# Nanobody substitutions against a phage-related protein

The target is a phage-related protein.

Target sequence: MDDDEDIIEIPLRPLVWMGDSLKNIRSFPEDVRASLGYSLQLVQAGETPMDAKLFKGVGSSVYEIVKRYDTDTYRAVYAVKIGEKIYVLHVFQKKSKQGIKTPQADVDLIKQRYKDAVAREKQQ

Starting nanobody, numbered sequentially along the chain: QVQLVESGGGLVQPRGSLRLSCAASGFTFTTYLMSWYRQAPGKEREMVSTIDQFELYMNYSDSVKGRFTISRDNAKNTVYLHMNSLKPEDTAVYYCNAGGRRRGPWGQGTQVTVSS

Here is the predicted structure of the unmutated complex.
């Protein structure tokens, strides 16, 4: 953009935190909070962060951001096509000794919150 | 129209304190990170502090860490800079910025003068 005007006209999509997702991210180490916050801002701008991957088996256009810190990973799962908003479905820490796969309890919670987000958008 | 209006600047003695405010309008404040920059005479505009829209992190330049605190009030569409232990080198025009873009939007700025 070669325009000298200082306009905030690039629309950033509003973001909705489902359940305890915001509380969870606030409990993370500062470096993780900053990194996730930056990645979520990219999502609001319509970009897919480089460390985000499709999260299969839940719904359309669901992604997972994965941040490594120390020996653990910190994950944020979000949906981009439930409406015009970004829905952060679940945010959680995955300890290194839990293996590679997302625990089934977290998967089930993500599935339920995806359904809740769809229902919420229809009521709007 | 997007507007950012800074206030709270003034003349203050060394080791004094000031609170700057930036009132925002014309855009959805709660979706954007907010920053304070400053520019002293003959120098380039430099970042002072940034706070993200989720209040997950606050960044500070090394020169102000431990002395300045950024905060925001999403209900009032306002970002603040609490400046403590002010030094003559903090003398500058302080500018509010939304979105972290160098092109702006910027406020008109508020002068902070720390005199001996």
């Amino acid at each position: 953009m070669d325009d000298d005007e200082d306009i905030i006209e690039i629309p950033l999509r509003p973001l909705v935190w489902m359940g305890d997702s915001l509380k969870n991210i606030r409990s993370f180490p500062e470096d993780v909070r900053a990194s996730l916050g930056y990645s979520l801002q990219l999502v609001q701008a319509g970009e897919t962060p480089m460390d985000a991957k499709l999260f299969k088996g839940v719904g359309s256009s669901v992604y997972e951001i994965v941040k490594r810190y120390d020996t653990d990973t910190y994950r944020a799962v979000y949906a981009v096509k439930i409406g015009e908003k970004i829905y952060v479905l679940h945010v959680f820490q995955k300890k290194s000794k839990q293996g590679i796969k997302t625990p089934q309890a977290d998967v089930d919670l993500i599935k339920q919150r995806y359904k809740d987000a769809v229902a919420r958008e229809k009521q709007q | 129209q997007v507007q950012l209006v800074e206030s709270g600047g003034g003349l203050v003695q060394p080791r004094g304190s000031l609170r700057l405010s930036c009132a925002a309008s014309g855009f959805t404040f709660t979706t954007y990170l907010m920053s304070w920059y400053r520019q002293a005479p003959g120098k380039e505009r430099e970042m002072v502090s940034t706070i993200d829209q989720f209040e997950l992190y606050m960044n500070y330049s090394d020169s102000v860490k431990g002395r300045f605190t950024i905060s925001r009030d999403n209900a009032k569409n306002t970002v603040y800079l609490h400046m403590n232990s002010l030094k003559p080198e903090d003398t500058a025009v302080y500018y509010c910025n939304a979105g972290g873009r160098r092109r702006g939007p910027w406020g008109q700025g508020t002068q902070v003068t720390v005199s001996s």

All structures and outcomes here are computed predictions, not laboratory measurements.

## CDR2 and CDR3

Q: Step 1 is Y57F. The binder's Tyr57, in CDR2, rests against Ala34 and Gly37 of a target helix. Would swapping the starting design for this variant improve our hit?

A: No, it is predicted to be a lateral change, and the starting design stays. Phe57 keeps both contacts and adds target Tyr38, which also gains a hydrogen bond with binder Asn59. Binder Arg101 leaves target Ile10, so gains and losses may cancel.

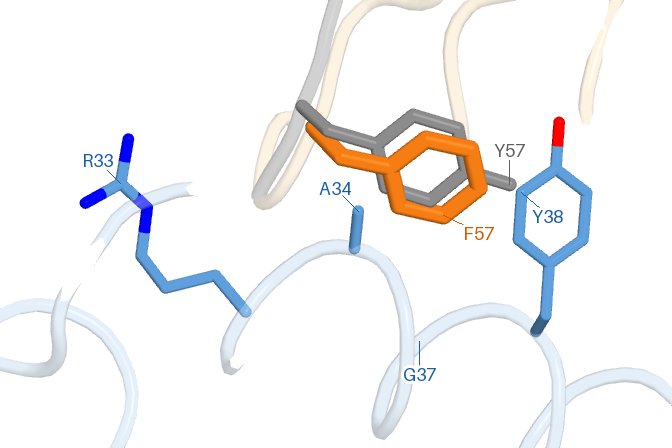
Y57F, with the old side chain gray, the new one orange, and target Arg33, Ala34, Gly37 and Tyr38 blue. Throughout, dashed lines are the polar contacts of just the one model drawn; the description keeps to bonds found in a majority of the models.

Q: Step 2 is G99R, at a CDR3 glycine with no lasting target contact. I'm curious: does it leave the target bound more firmly than the starting design does?

A: Yes, more firmly in the prediction, and G99R is carried forward. Arg99 makes no steady contact either, but the binder shifts. Its Thr31 gains a backbone-to-backbone hydrogen bond with target Leu12 and meets target Pro14, while its Tyr32 trades target Leu12 for Pro11. The benefit seems indirect, perhaps through a change in loop shape.

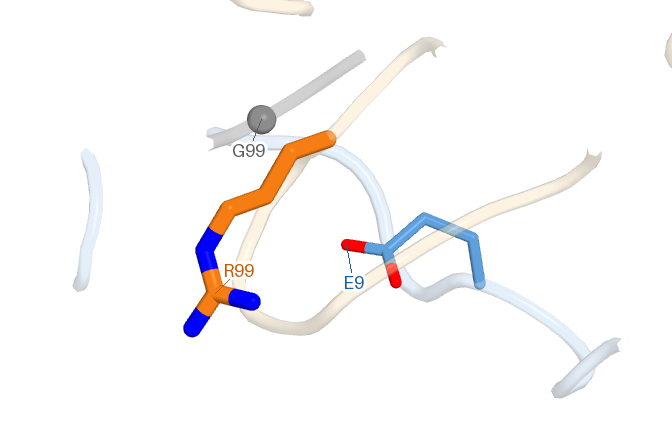
G99R beside target Glu9.

Q: Step 3 is R101I. In CDR3, Arg101 lies against target Ile10, Leu12 and Ala45, and hydrogen-bonds to the target backbone at Ile10 and Pro11. With this substitution, would the complex be more or less stable?

A: Much less stable, as modelled, so Arg101 stays. Ile101 finds no steady partner and the binder moves, breaking its contacts from Thr31 to target Leu12 and Pro14 and from Tyr32 to target Glu9. A short, branched side chain probably cannot reproduce arginine's reach or hydrogen bonding along this target loop.

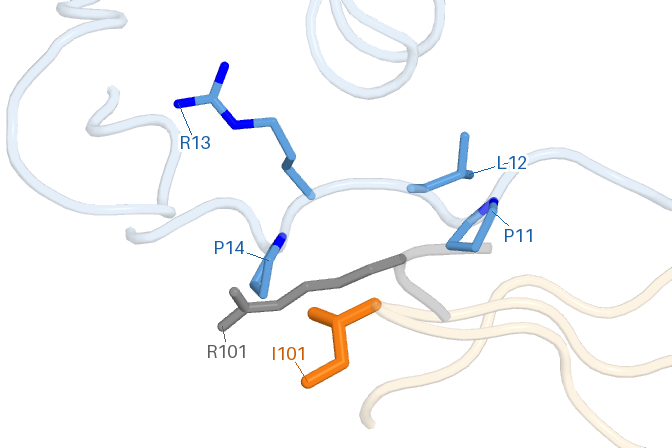
R101I near target Pro11, Leu12, Arg13 and Pro14, with the old binder laid onto the new pose.

## CDR1, CDR2 and their surroundings

Q: Step 4 pairs L33F with R103P. Leu33 in CDR1 sits against target Gln41, and Arg103 in CDR3 grazes target Ile7 and Glu9. How does the pair change affinity?

A: Predicted affinity falls sharply, and neither substitution is kept. The binder can no longer be placed reliably. Phenylalanine might crowd the target helix, or proline might distort CDR3, but their effects cannot be separated.

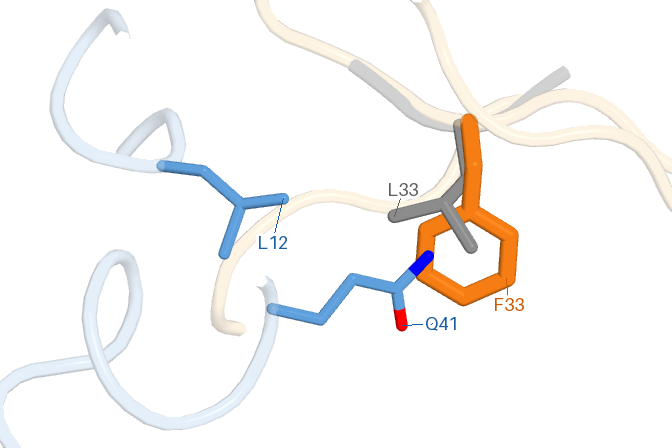
L33F with target Leu12 and Gln41.

Q: Step 5 is Y57N. The binder's Tyr57 now covers target Ala34, Gly37 and Tyr38. Following this substitution, how does binding compare with the best design so far?

A: It is predicted to be far worse, and the variant is dropped. No dependable binding arrangement emerges. Alanine and glycine leave a flat patch on a helix, which a ring probably covers much better than small, polar asparagine.

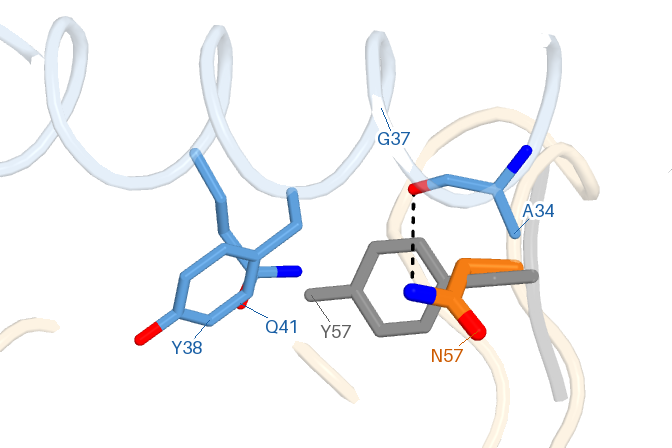
Y57N with target Ala34, Gly37, Tyr38 and Gln41.

Q: Step 6 is F54N. In CDR2, Phe54 presses on the target's strand residues Leu15 and Trp17, and its backbone hydrogen-bonds to target Arg26. Would this variant improve our hit?

A: No, it is a predicted setback, so Phe54 stays. Asn54 keeps the backbone bond and target Trp17 but loses Leu15, and binder Tyr32 stops packing against target Glu9. The hydrophobic strand patch seems to need a larger, less polar partner.

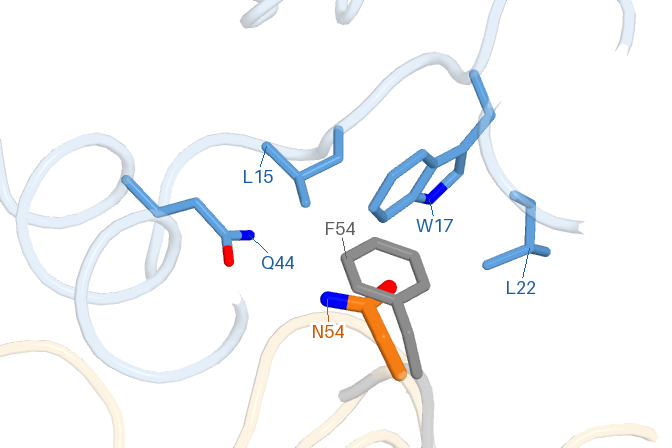
F54N with target Leu15, Trp17, Leu22 and Gln44.

Q: Step 7 is Y57F, now in the binder carrying G99R, where Tyr57 contacts target Ala34, Gly37 and Tyr38. Does it leave the target bound more firmly than the best design so far does?

A: Yes, the modelled binding is firmer, and Y57F is kept. Phe57 touches the same residues, so the contacts do not explain the gain. Since this substitution makes little difference in step 1, its value apparently depends on the rest of the binder.

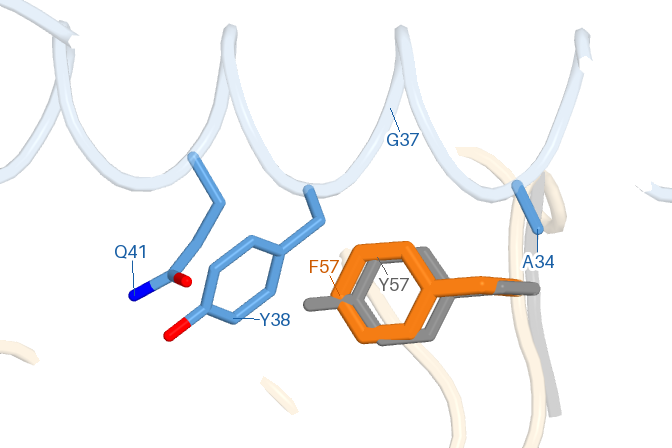
Y57F with target Ala34, Gly37, Tyr38 and Gln41.

Q: Step 8 is Y32E. In CDR1, Tyr32 hydrogen-bonds to target Glu9 and leans on target Pro11. If this substitution went in, would the complex be more or less stable?

A: Far less stable, by prediction, so Tyr32 remains. The variant has no well-defined position on the target. Glutamate removes the ring and probably brings a repelling negative charge close to target Glu9.

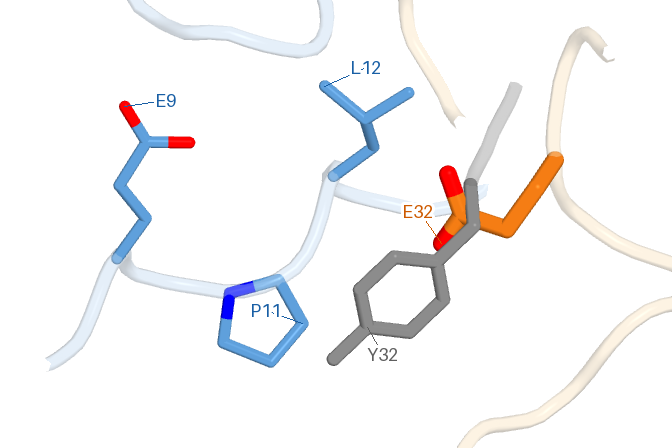
Y32E with target Glu9, Pro11 and Leu12.

## CDR3 and the rim of the interface

Q: Step 9 is R103G. The binder's Arg103 brushes Glu5 and Ile7 near the target's N-terminus. How does this substitution change affinity?

A: It leaves predicted affinity about the same and is not adopted. Gly103 has no persistent contact, which suggests that arginine's glancing ones contribute little.

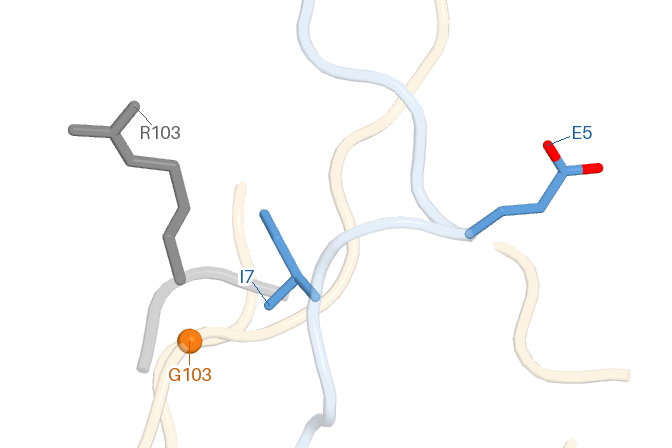
R103G with target Glu5 and Ile7.

Q: Step 10 is G104L, at a CDR3 glycine in faint contact with target Glu9. How does the resulting binder compare with the best design so far?

A: It is predicted to bind better, and G104L is carried forward. Leu104 has no steady target partner, but the binder settles differently. Its Arg99 now lies against target Leu12, and its Gly100 forms a backbone-to-backbone hydrogen bond with that residue, while its Thr31 releases target Leu12 and Pro14. Replacing a flexible glycine may favor a CDR3 shape that takes over this grip from CDR1.

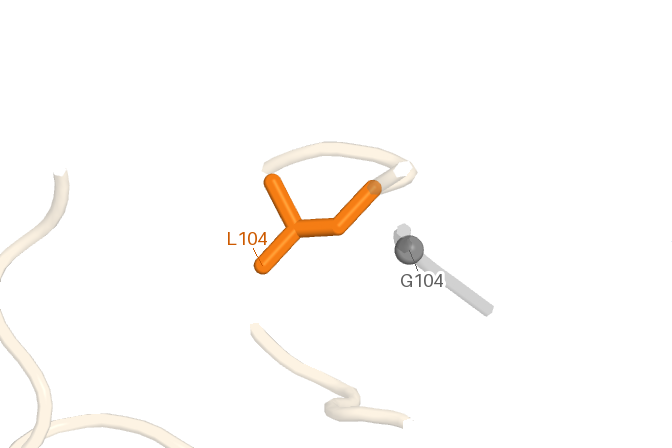
G104L, with the old binder laid onto the new pose and no target residue near enough to draw.

Q: Step 11 combines N59G and R101K. Asn59 in CDR2 just reaches target Tyr38, and Arg101 in CDR3 now rests on target Pro14. Would swapping in this variant improve our hit?

A: No, the prediction is a setback, and both are discarded. Gly59 makes no lasting contact, Lys101 only skims target Pro11, Leu12 and Pro14, and binder Gln53 loses its hydrogen bond to target Gln44. Looser packing by lysine or a more flexible CDR2 could be responsible.

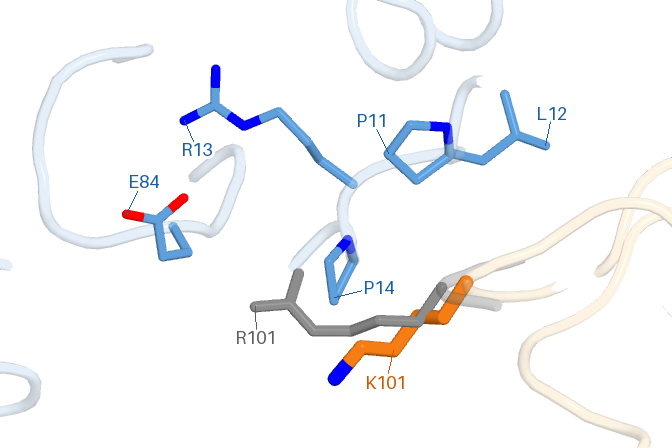
R101K with target Pro11, Leu12, Arg13, Pro14 and Glu84.

## CDR2 around target Trp17

Q: Step 12 is L56E. The binder's Leu56 sits among target Trp17, Ile25, Arg33 and Gly37. Does the variant hold the target more firmly than the best design so far?

A: No, far less firmly in the prediction, so Leu56 stays. No convincing bound arrangement is found. Although target Arg33 offers an opposite charge, burying a carboxylate among otherwise nonpolar neighbors probably costs more than a salt bridge could repay.

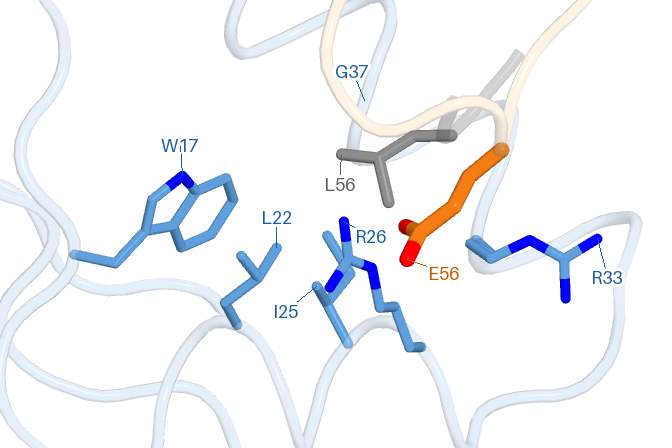
L56E laid onto the earlier design's pose, with target Trp17, Ile25, Arg33 and Gly37.

Q: Step 13 is F54W. The binder's Phe54 still contacts target Leu15 and Trp17, with its backbone bonded to target Arg26. Would the complex become more or less stable?

A: More stable, as computed, and F54W is kept. Trp54 preserves those interactions and also reaches target Leu22. The larger ring probably fills the hydrophobic patch more completely, which fits the loss seen with the smaller asparagine.

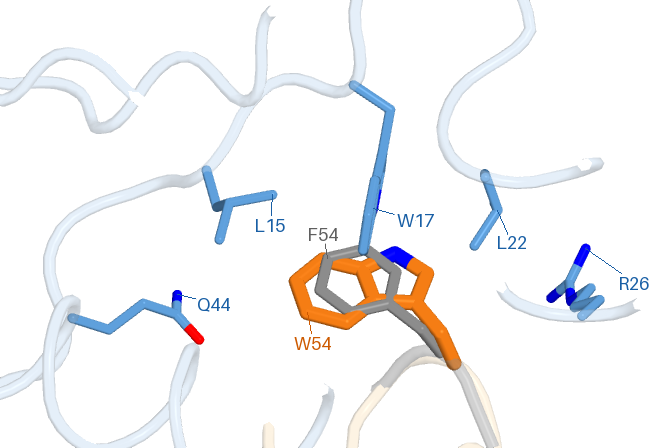
F54W with target Leu15, Trp17, Leu22, Arg26 and Gln44.

Q: Step 14 is L56E, in the binder that now carries Trp54. Its Leu56 contacts target Trp17, Ile25, Arg33 and Gly37. How does the substitution change affinity here?

A: It greatly lowers predicted affinity and is rejected. Again the binder cannot be positioned with confidence, so the larger neighboring ring apparently makes this site no more hospitable to a negative charge.

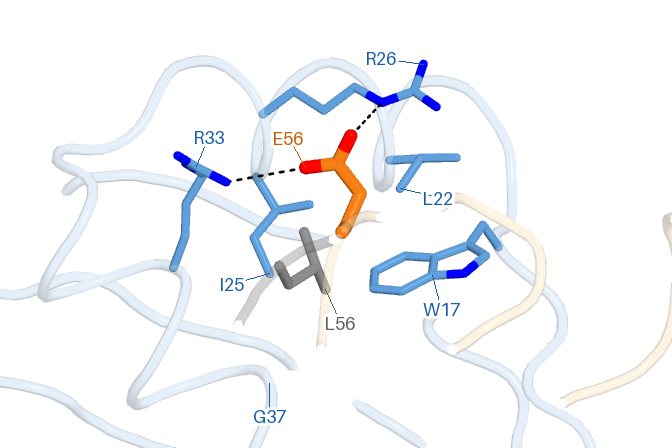
L56E with target Trp17, Leu22, Ile25, Arg26, Arg33 and Gly37.

## Around target Glu9 and Leu12

Q: Step 15 is A98Y. In CDR3, Ala98 lightly touches target Glu9. Following this substitution, how does binding compare with the best design so far?

A: It is predicted to be far worse, so Ala98 remains. Tyr98 packs against target Glu9, but the binder shifts. Its Thr31 and Tyr32 gain target Leu12, its Trp54 trades target Leu22 for Gly37, and its Leu56 loses target Trp17 and Gly37. The added bulk probably levers CDR2 out of its preferred fit.

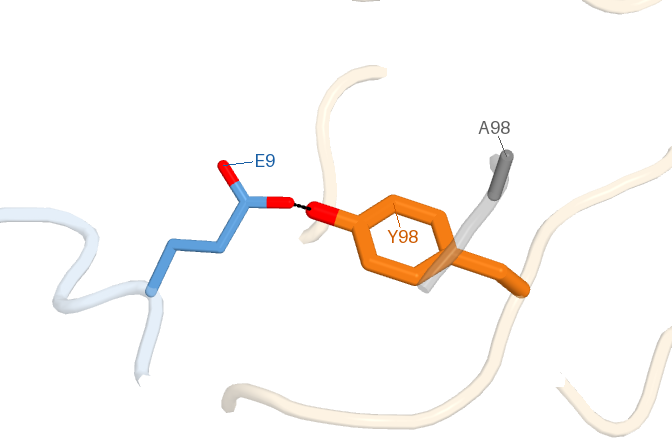
A98Y beside target Glu9.

Q: Step 16 is R99I. The binder's Arg99 now lies along target Glu9 and Leu12 and hydrogen-bonds to the backbone of target Ile10. Would this variant improve our hit?

A: No, it is a large predicted setback, and Arg99 stays. Ile99 holds no steady contact. As the binder moves, its Trp54 exchanges target Leu22 for Leu40 and Gln44, and its Leu56 loses target Arg33 and Gly37. Arginine's length, charge and hydrogen bonding probably anchor an orientation that isoleucine cannot.

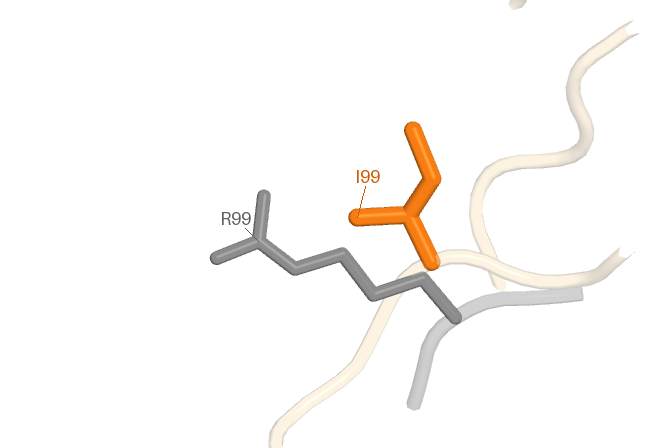
R99I, with the old binder laid onto the new pose and no target residue near enough to draw.

Q: Step 17 is L33Y. In CDR1, Leu33 touches target Leu12 and Gln41. Is the target bound more firmly after this substitution?

A: No, the modelled binding is much weaker, so Leu33 is retained. Tyr33 keeps target Gln41 but not Leu12. The binder shifts, parting its Leu56 from target Arg33 and its Phe57 from target Gln41. The space may be too tight for a ring, which would also fit step 4.

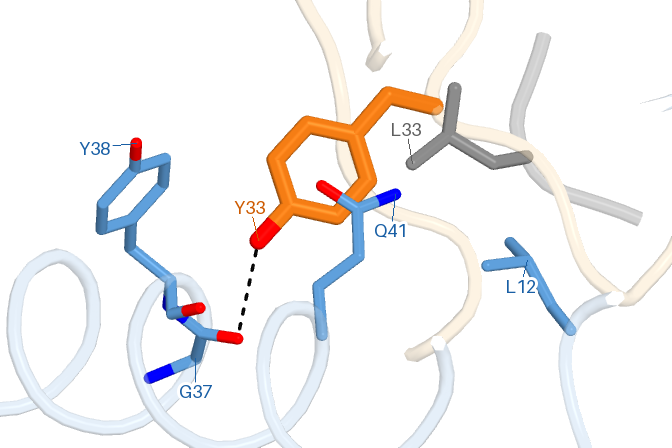
L33Y with target Leu12, Gly37, Tyr38 and Gln41.

Q: Step 18 joins R101H and R103Q in CDR3. Arg101 now only grazes target Pro11, Leu12 and Glu84, and Arg103 brushes target Asp3, Asp4, Ile7 and Ile8. With both substitutions, would the complex be more or less stable?

A: More stable, by prediction, and both are kept. His101 forms a backbone-to-backbone hydrogen bond with target Leu12 and rests on target Pro14, while Gln103 hydrogen-bonds to the backbone of target Ile7. Shorter polar side chains may fit this loop more closely, though neither substitution can be credited alone.

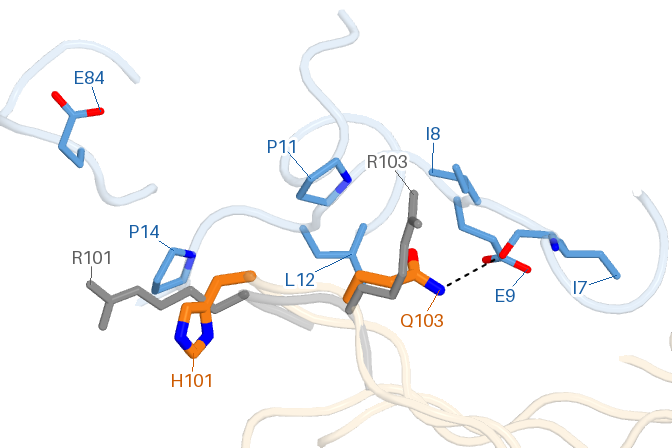
R101H and R103Q with target Ile7, Ile8, Glu9, Pro11, Leu12, Pro14 and Glu84.

## The whole interface

The best design overall carries F54W, Y57F, G99R, R101H, R103Q and G104L. It is predicted to bind far better than the start, with a confidently modelled interface.

Final sequence: QVQLVESGGGLVQPRGSLRLSCAASGFTFTTYLMSWYRQAPGKEREMVSTIDQWELFMNYSDSVKGRFTISRDNAKNTVYLHMNSLKPEDTAVYYCNARGHRQLPWGQGTQVTVSS

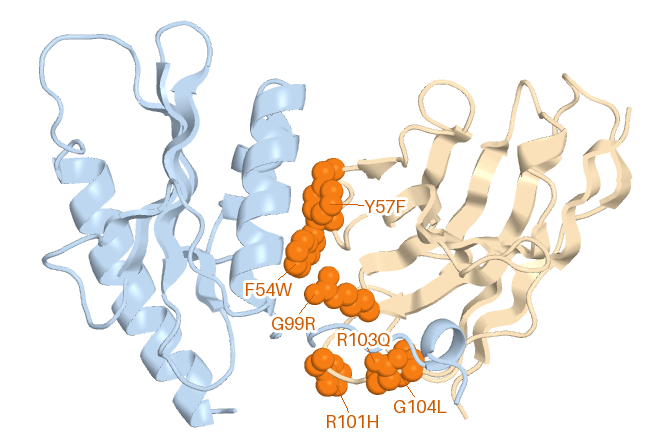
The final complex, with the target pale blue, the binder pale orange and the side chains that differ from the start as orange spheres.

The predictions favor a hydrophobic CDR2. Position 54 suits a large aromatic against target Leu15, Trp17 and Leu22. Position 56 suits leucine beside target Trp17 and Ile25, and position 57 a phenyl ring over target Ala34, Gly37 and Tyr38. Nearby, binder Gln53 hydrogen-bonds to target Gln44, and binder Leu33 spans target Leu12 and Gln41.

Along the target's N-terminal loop, they favor hydrogen bonds to the backbone, supplied by binder Arg99, Gly100, His101 and Gln103, with Leu104 apparently helping indirectly. Target Glu9 takes a salt bridge from binder Arg99 and a hydrogen bond from framework Tyr37, while framework Arg45 and Trp106 pack against target Ile7.

In the binder, the predictions disfavor glutamate at 32 or 56, asparagine at 54 or 57, tyrosine at 33 or 98, and isoleucine at 99 or 101. They also suggest that a new contact is worth little if it unseats the hydrophobic packing of CDR2.